The binder covers a face of a cold-shock protein from Pseudomonadota, where strands present aromatic side chains among lysines, arginines and acidic residues, with loops at the margins. Every structure and binding effect described here comes from computation, not measurement.

Target sequence: MPQGKVKLFKDDKGFGFIAPDTGGEDLFFHVSSLLPGVTPKQGDRVSYEIGVDRRTGRSRAEKVVIG

Starting binder, an 89-residue minibinder: GEEEGEDELERFFSEEARRLAKKNPIAALVVGRSVDFEKMSDEDIDLYAVAKEEMWERASLKIQKRAIKMVKKGEIKSFKELVEFLKSQ

Co-folded model of the target and the binder:
């Protein structure tokens, strides 16, 4: 399962970015990808699923779990 | 030649993409490279997030290649302009 660290989280806007442990592109995530009541902070270790749109080839993080 | 030129163009774009991404966050978004959030205002980060979602939702590979060309030519100079282009597709 992919792992990384929260690089930035804007609580007031409801989005953040993950820096993958493997490096490369920072991955966008929306708060709807978090469990209810979870508020990530910069530096939190996370596990996530990669959502890839086949038409665009772009990636984002989904089902983001702290720890 | 043209055959070698296509391979050279891909390598050139890879190298150019790295250079552009460091100096131009619009280019970084379009070529799928990381950005330095420490050098971006909160407003720019908000617009970056909007544009990144638009690329994910709307930009076929053909559209992405067109966007790269427009950024290089200076025809797209802001995340707002990128979002407008993407939404028009």
């Amino acid at each position: 399962m992919p792992q990384g660290k929260v690089k930035l989280f804007k609580d007031d806007k409801g989005f953040g970015f993950i820096a993958p442990d493997t490096g490369g592109e920072d991955l966008f995530f929306h708060v709807s990808s978090l469990l209810p009541g979870v508020t990530p902070k910069q530096g939190d270790r996370v596990s996530y699923e990669i959502g890839v749109d086949r038409r665009t080839g772009r990636s984002r993080a989904e089902k983001v779990v702290i720890g | 030649g043209e055959e070698e030129g296509e391979d050279e163009l891909e390598r050139f774009f890879s190298e150019e993409a790295r250079r552009l991404a460091k100096k131009n966050p619009i280019a970084a978004l379009v070529v799928g490279r990381s950005v330095d959030f420490e050098k971006m205002s909160d407003e720019d980060i908000d617009l970056y997030a909007v544009a990144k979602e638009e690329m994910w939702e709307r930009a076929s590979l053909k559209i992405q290649k067109r966007a790269i060309k427009m950024v290089k030519k200076g025809e797209i100079k802001s995340f707002k302009e990128l979002v407008e282009f993407l939404k028009s597709q």

The binder's third helix lies across the target's Phe15, Phe17 and Phe28. Every substitution is in the binder, and each trial is built on and compared with the current lead, at first the starting design.

Trial 1 combines Asp42→Met, Ile45→Pro and Asp46→Tyr in the third helix. Both aspartates form salt bridges with the target's Lys10, Asp46 also reaches Lys13, and Ile45 rests against the target's Leu8 and Lys10. Is this variant predicted to enhance binding?

Result: No, predicted binding falls sharply, and the variant has no reliable placement on the target. Losing the acids that face the lysines may contribute, as may putting proline in a helix.

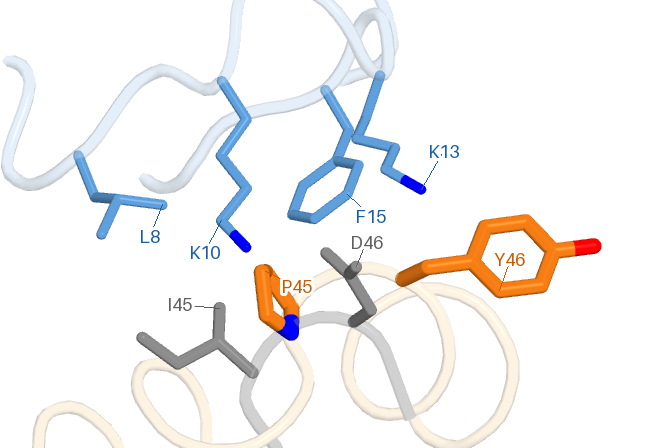
Asp46→Tyr and Ile45→Pro, overlaid on the earlier pose by the target's Leu8, Lys10, Lys13 and Phe15, with old side chains gray, new ones orange and target residues blue. Dashes in these pictures mark polar contacts in a single prediction; only those that persist from model to model count as bonds in the text.

Trial 2 makes Asp46→Val and Lys52→Glu. Asp46 pairs with the target's Lys10 and Lys13, while Lys52 lies against its Phe17 and pairs with its Glu25. Do these substitutions weaken the modelled interaction?

Result: Yes, greatly, and the binder's position becomes uncertain. Valine cannot form salt bridges, and glutamate would probably repel the target's Glu25.

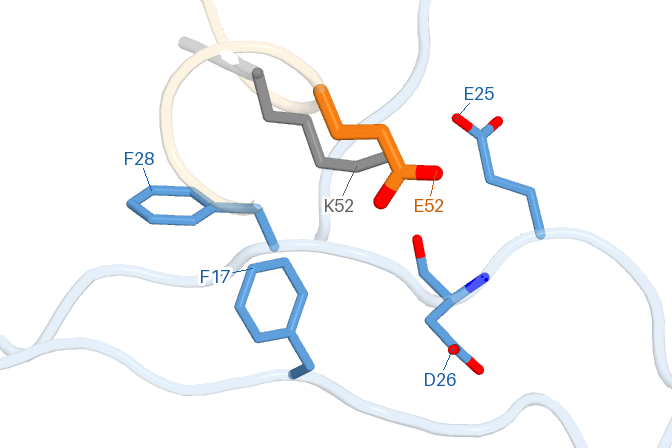
Lys52→Glu, overlaid on the earlier pose near the target's Phe17, Glu25, Asp26 and Phe28.

Trial 3 makes Ile45→Phe and Ser60→Trp. Ile45 contacts the target's Leu8 and Lys10, and Ser60, in a loop, only grazes its Arg55 and Thr56. Is the pair expected to be affinity-enhancing or affinity-reducing?

Result: Expected to be strongly reducing. No dependable complex emerges. Both new side chains are larger, so crowding at either site is plausible.

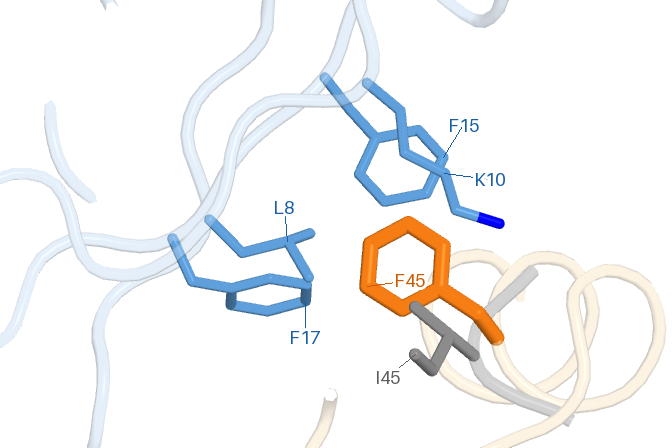
Ile45→Phe, overlaid on the earlier pose near the target's Leu8, Lys10, Phe15 and Phe17.

Trial 4 makes Val31→Ser and Glu57→Tyr. Val31, in the second helix, brushes the target's Arg58, and Glu57 has a backbone hydrogen bond with its Arg55. What is the predicted consequence for binding?

Result: Decline, and a steep one, with no trustworthy pose. The old contacts explain little, although an acid may suit this arginine-rich region better than tyrosine.

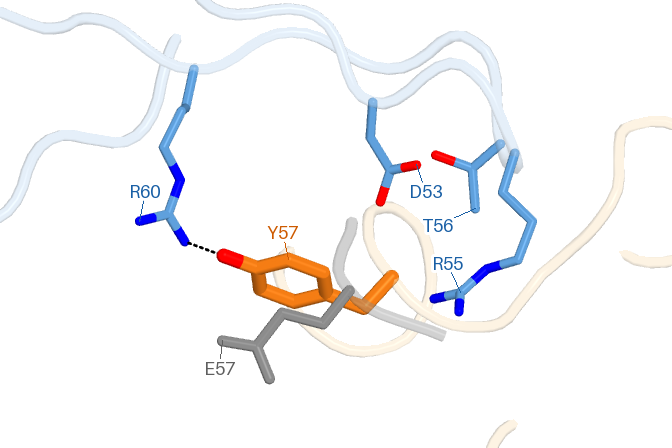
Glu57→Tyr beside the target's Asp53, Arg55, Thr56 and Arg60.

Trial 5 makes Phe37→Arg and Trp56→Phe. Phe37, in a loop, covers the target's Lys7, Leu8 and Phe17. Trp56 lies against the target's Asp53, Arg58, Ser59 and Arg60, with backbone-mediated hydrogen bonds to Thr56 and Arg58. Briefly, what does this do to predicted binding?

Result: Impairs it severely, leaving the binding mode unresolved. Arginine probably suits the largely nonpolar patch under position 37 poorly, and phenylalanine at 56 has no side-chain hydrogen-bond donor.

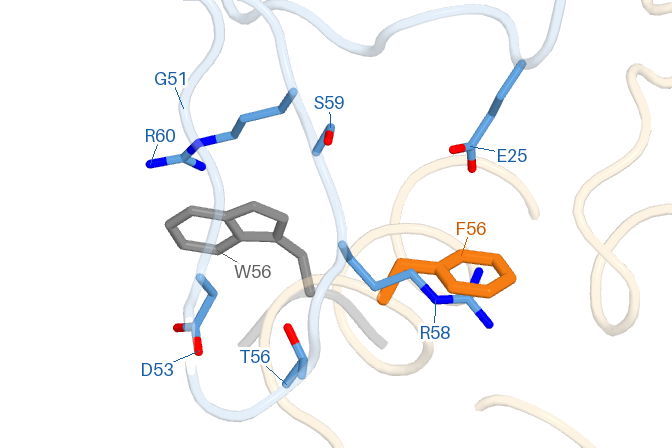
Trp56→Phe, overlaid on the earlier pose near the target's Asp53, Thr56, Arg58, Ser59 and Arg60.

Trial 6 combines Trp56→Lys, Gln64→Arg and Val83→Ile. Trp56 sits along the target's Arg58 to Arg60, Gln64 in the fourth helix hydrogen-bonds to its Arg58 and Thr56 backbone, and Val83 has no lasting target contact. Does this variant enhance computed binding?

Result: No, it reduces it greatly, and the binder cannot be placed with confidence. Arginine at 64 may repel the target's Arg58, but its effect cannot be separated from the others.

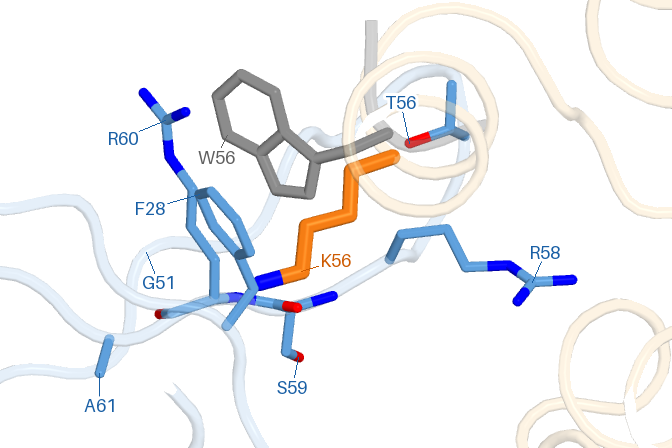
Trp56→Lys, overlaid on the earlier pose near the target's Thr56, Arg58, Ser59 and Arg60.

Trial 7 combines Val31→Met, Trp56→Leu and Val83→Lys. Val31 skims the target's Arg58, Trp56 lies against that arginine and its neighbours, and Val83 makes no consistent contact. Is the interaction predicted to weaken?

Result: Yes, it weakens, and the pose is doubtful. Leucine offers less surface than tryptophan and no side-chain hydrogen bond, though the other substitutions could matter too.

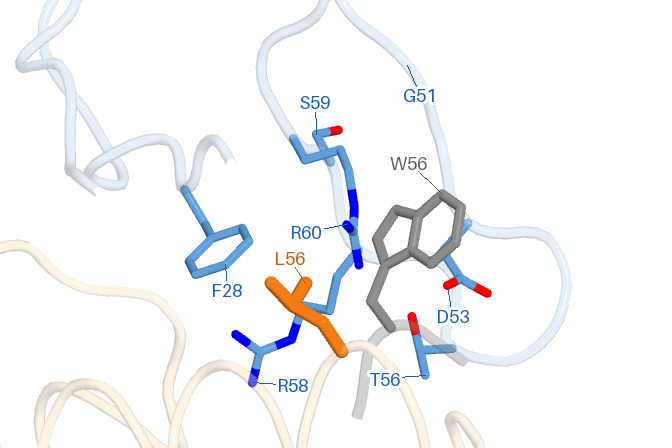
Trp56→Leu beside the target's Asp53, Thr56, Arg58, Ser59 and Arg60.

Trial 8 combines Phe12→Leu, Tyr48→Phe and Trp56→Arg. Phe12, in the first helix, has no persistent target contact, Tyr48 rests on the target's Phe17, and Trp56 lies against its Asp53 and Arg58 to Arg60. Is this expected to raise or lower affinity?

Result: Expected to raise it greatly, and the variant becomes the current lead. Arg56 forms a salt bridge with the target's Asp53 while keeping the backbone hydrogen bond to Thr56 and the packing along Arg58 to Arg60, despite Arg60's like charge. Phe48 stays on the target's Phe17, Leu12 remains out of contact, and Gln64 loses its bond to the Thr56 backbone. Arginine's long, flat-tipped side chain may replace tryptophan's packing while adding polar contacts, but the gain belongs to the three substitutions together.

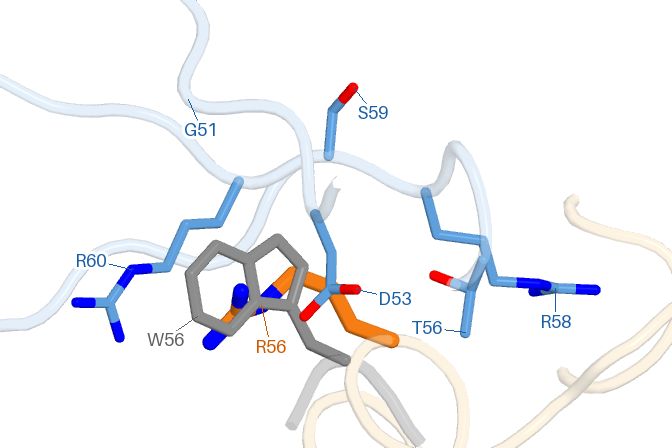
Trp56→Arg beside the target's Gly51, Asp53, Thr56, Arg58, Ser59 and Arg60.

Trial 9 makes Asp42→Gln and Lys52→Glu. In the current lead, Asp42 has a backbone hydrogen bond with the target's Lys10, and Lys52 touches its Phe17, pairs with Glu25 and bonds to the Asp26 backbone. What verdict describes the predicted effect on binding?

Result: Decline, a large one, with no settled pose. As in trial 2, glutamate would face the target's acidic Glu25, although again another binder acid is lost alongside.

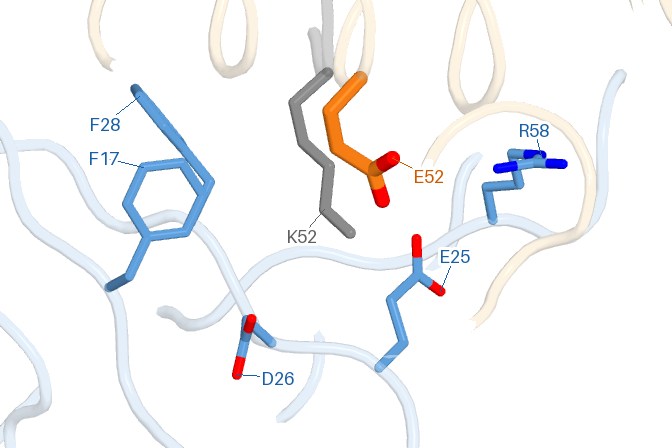
Lys52→Glu, overlaid on the earlier pose near the target's Phe17, Glu25, Asp26 and Phe28.

Trial 10 makes Ile45→Gln and Ala49→Val. Ile45 now touches the target's Leu8 and Phe15, and Ala49 nestles among its Phe15, Phe17 and Phe28. In brief, how does modelled binding respond?

Result: It is badly impaired, and the arrangement of the complex is unclear. Glutamine puts a polar group on a nonpolar patch, and branched valine may hold the helix off the aromatic rings.

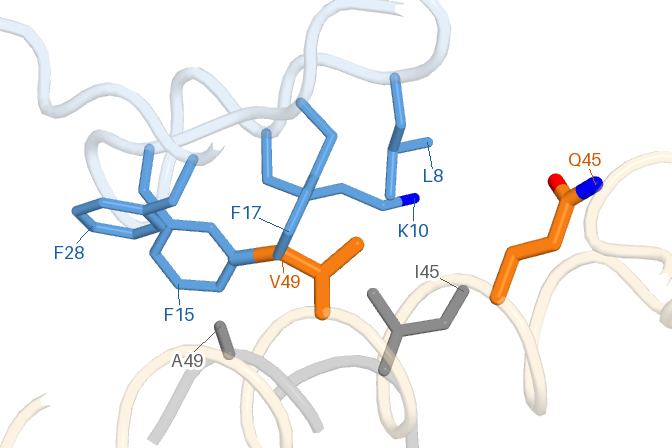
Ala49→Val and Ile45→Gln beside the target's Leu8, Lys10, Phe15, Phe17 and Phe28.

Trial 11 makes Ser34→Asp and Lys52→Phe. Ser34, in a loop, lightly touches the target's Lys7, Gly24 and Asp26, while Lys52 engages its Phe17, Glu25 and Asp26. Is this variant predicted to bind better?

Result: No, much worse, with no reliable docking. Phenylalanine cannot supply lysine's salt bridge or hydrogen bond, and the new aspartate may be repelled by the target's Asp26.

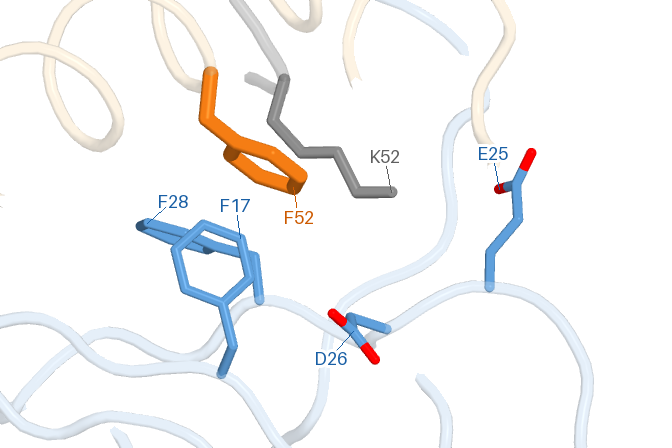
Lys52→Phe beside the target's Phe17, Glu25, Asp26 and Phe28.

Trial 12 makes Glu53→Phe and Arg58→Ile. The binder's Glu53 lies against the target's Phe28 and pairs with its Arg60, while the binder's Arg58 only brushes the target's Thr56. Does the computed interaction weaken?

Result: Yes, drastically, and the pose is uncertain. Losing the salt bridge to the target's Arg60 is a plausible cause, perhaps more costly with the binder's positive Arg56 nearby.

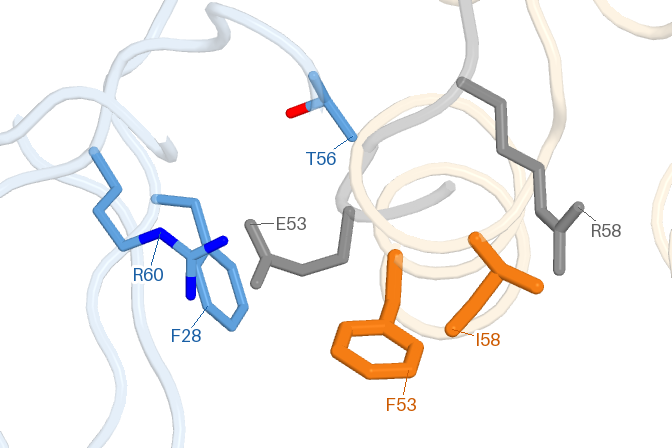
Glu53→Phe and Arg58→Ile beside the target's Phe28, Thr56 and Arg60.

Trial 13 combines Val35→Lys, Ile45→Ala and Arg56→Trp. Val35 has backbone hydrogen bonds with the target's Lys7 and Asp26, Ile45 contacts its Leu8 and Phe15, and Arg56 pairs with its Asp53. Is the expected effect affinity-enhancing or affinity-reducing?

Result: Expected to be heavily reducing, with no credible placement. Tryptophan is compatible with a bound pose in the starting design, so lysine near the target's Lys7, or alanine's reduced packing, probably contributes.

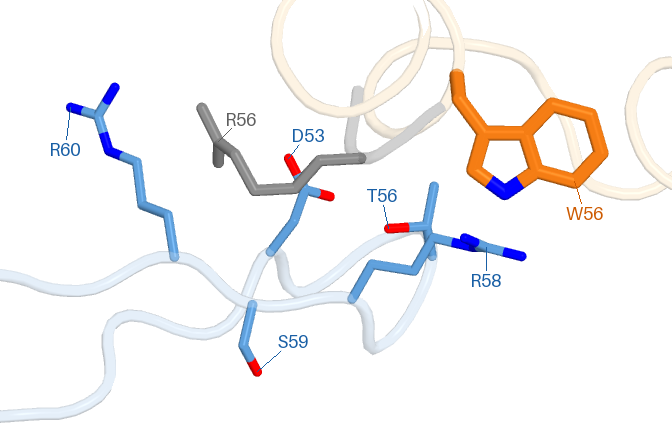
Arg56→Trp, overlaid on the earlier pose near the target's Asp53, Thr56, Arg58, Ser59 and Arg60.

Trial 14 makes Val30→Leu and Met55→Leu. Val30, in the second helix, has a backbone hydrogen bond with the target's Arg58, and Met55, in the third, leans on the same arginine. What is the predicted binding consequence?

Result: Improvement. This variant becomes the current lead. The leucines keep those contacts, and Gln64 regains its bond to the target's Thr56 backbone. Arg56 loses its salt bridge with the target's Asp53, so that pairing appears dispensable. Leucine favors helices and may steady the binder around the target's Arg58.

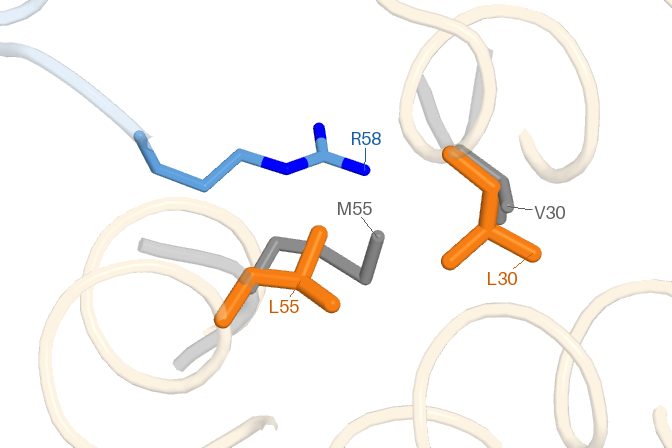
Met55→Leu and Val30→Leu beside the target's Arg58.

Trial 15 makes Phe13→Tyr and Lys72→Leu. Phe13, in the first helix, grazes the target's Arg58, and Lys72, in the fourth, has no regular target contact. Briefly, what is the effect on predicted binding?

Result: Improves it, giving a new current lead. Neither new residue touches the target consistently, but Lys52 now also reaches the target's Phe28, and Arg56 bonds to its Gly51 backbone. The effect is probably indirect, and the contacts do not show how it arises.

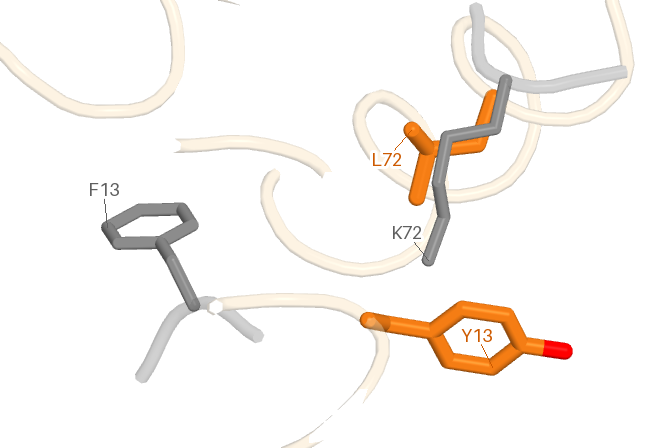
Phe13→Tyr and Lys72→Leu, with the old binder overlaid on the new pose and no target residue near enough to draw.

Trial 16 makes Asp46→Pro and Gln64→Leu. Asp46 pairs with the target's Lys10 and Lys13, and Gln64 hydrogen-bonds to its Arg58 and Thr56 backbone. Does this variant enhance modelled binding?

Result: No, it reduces it sharply, and no convincing pose remains. Neither new side chain can make those polar contacts, and proline may distort the third helix.

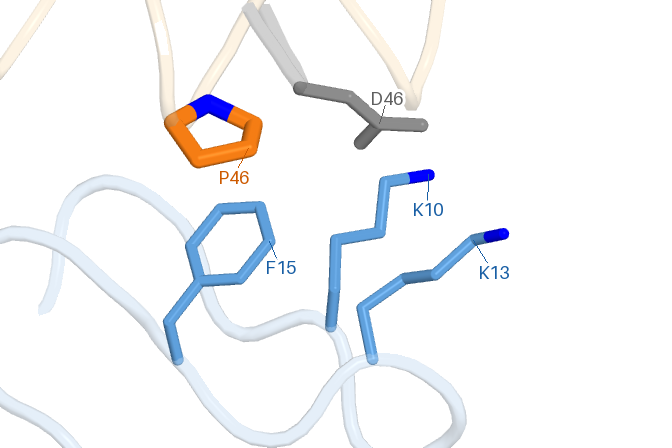
Asp46→Pro beside the target's Lys10, Lys13 and Phe15.

The best design overall comes from trial 15 and carries Phe12→Leu, Phe13→Tyr, Val30→Leu, Tyr48→Phe, Met55→Leu, Trp56→Arg and Lys72→Leu. It is predicted to bind far better than the starting design, with a confidently modelled interface.

Final binder: GEEEGEDELERLYSEEARRLAKKNPIAALLVGRSVDFEKMSDEDIDLFAVAKEELRERASLKIQKRAIKMVLKGEIKSFKELVEFLKSQ

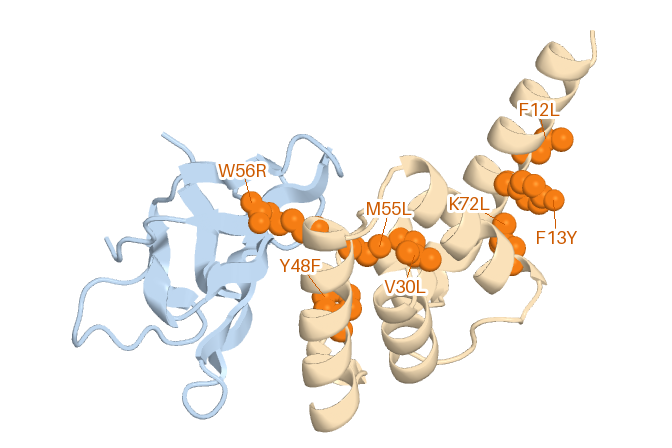
The whole final complex, with the target pale blue, the binder pale orange and side chains that differ from the start as orange spheres.

What does this target want from a binder? No substitution is tested alone, so each preference is an inference. The predictions favor a nonpolar center over the target's Leu8, Phe15, Phe17 and Phe28, made of the binder's Phe37, Ile45, Phe48 and small Ala49. Around it they favor matched charges: binder aspartates at 42 and 46 for the target's Lys10 and Lys13, lysine at 52 for its Glu25, and glutamate at 53 for its Arg60.

Along the target's Gly51 to Arg60, they favor a long, hydrogen-bonding arginine at binder position 56 and glutamine at 64, with leucines at 30 and 55. Backbone hydrogen bonds involving the binder's Leu29, Leu30, Val35 and Glu57 complete the interface. The predictions argue against proline in the third helix, against removing or reversing the paired charges, and against polar or resized side chains in the nonpolar center.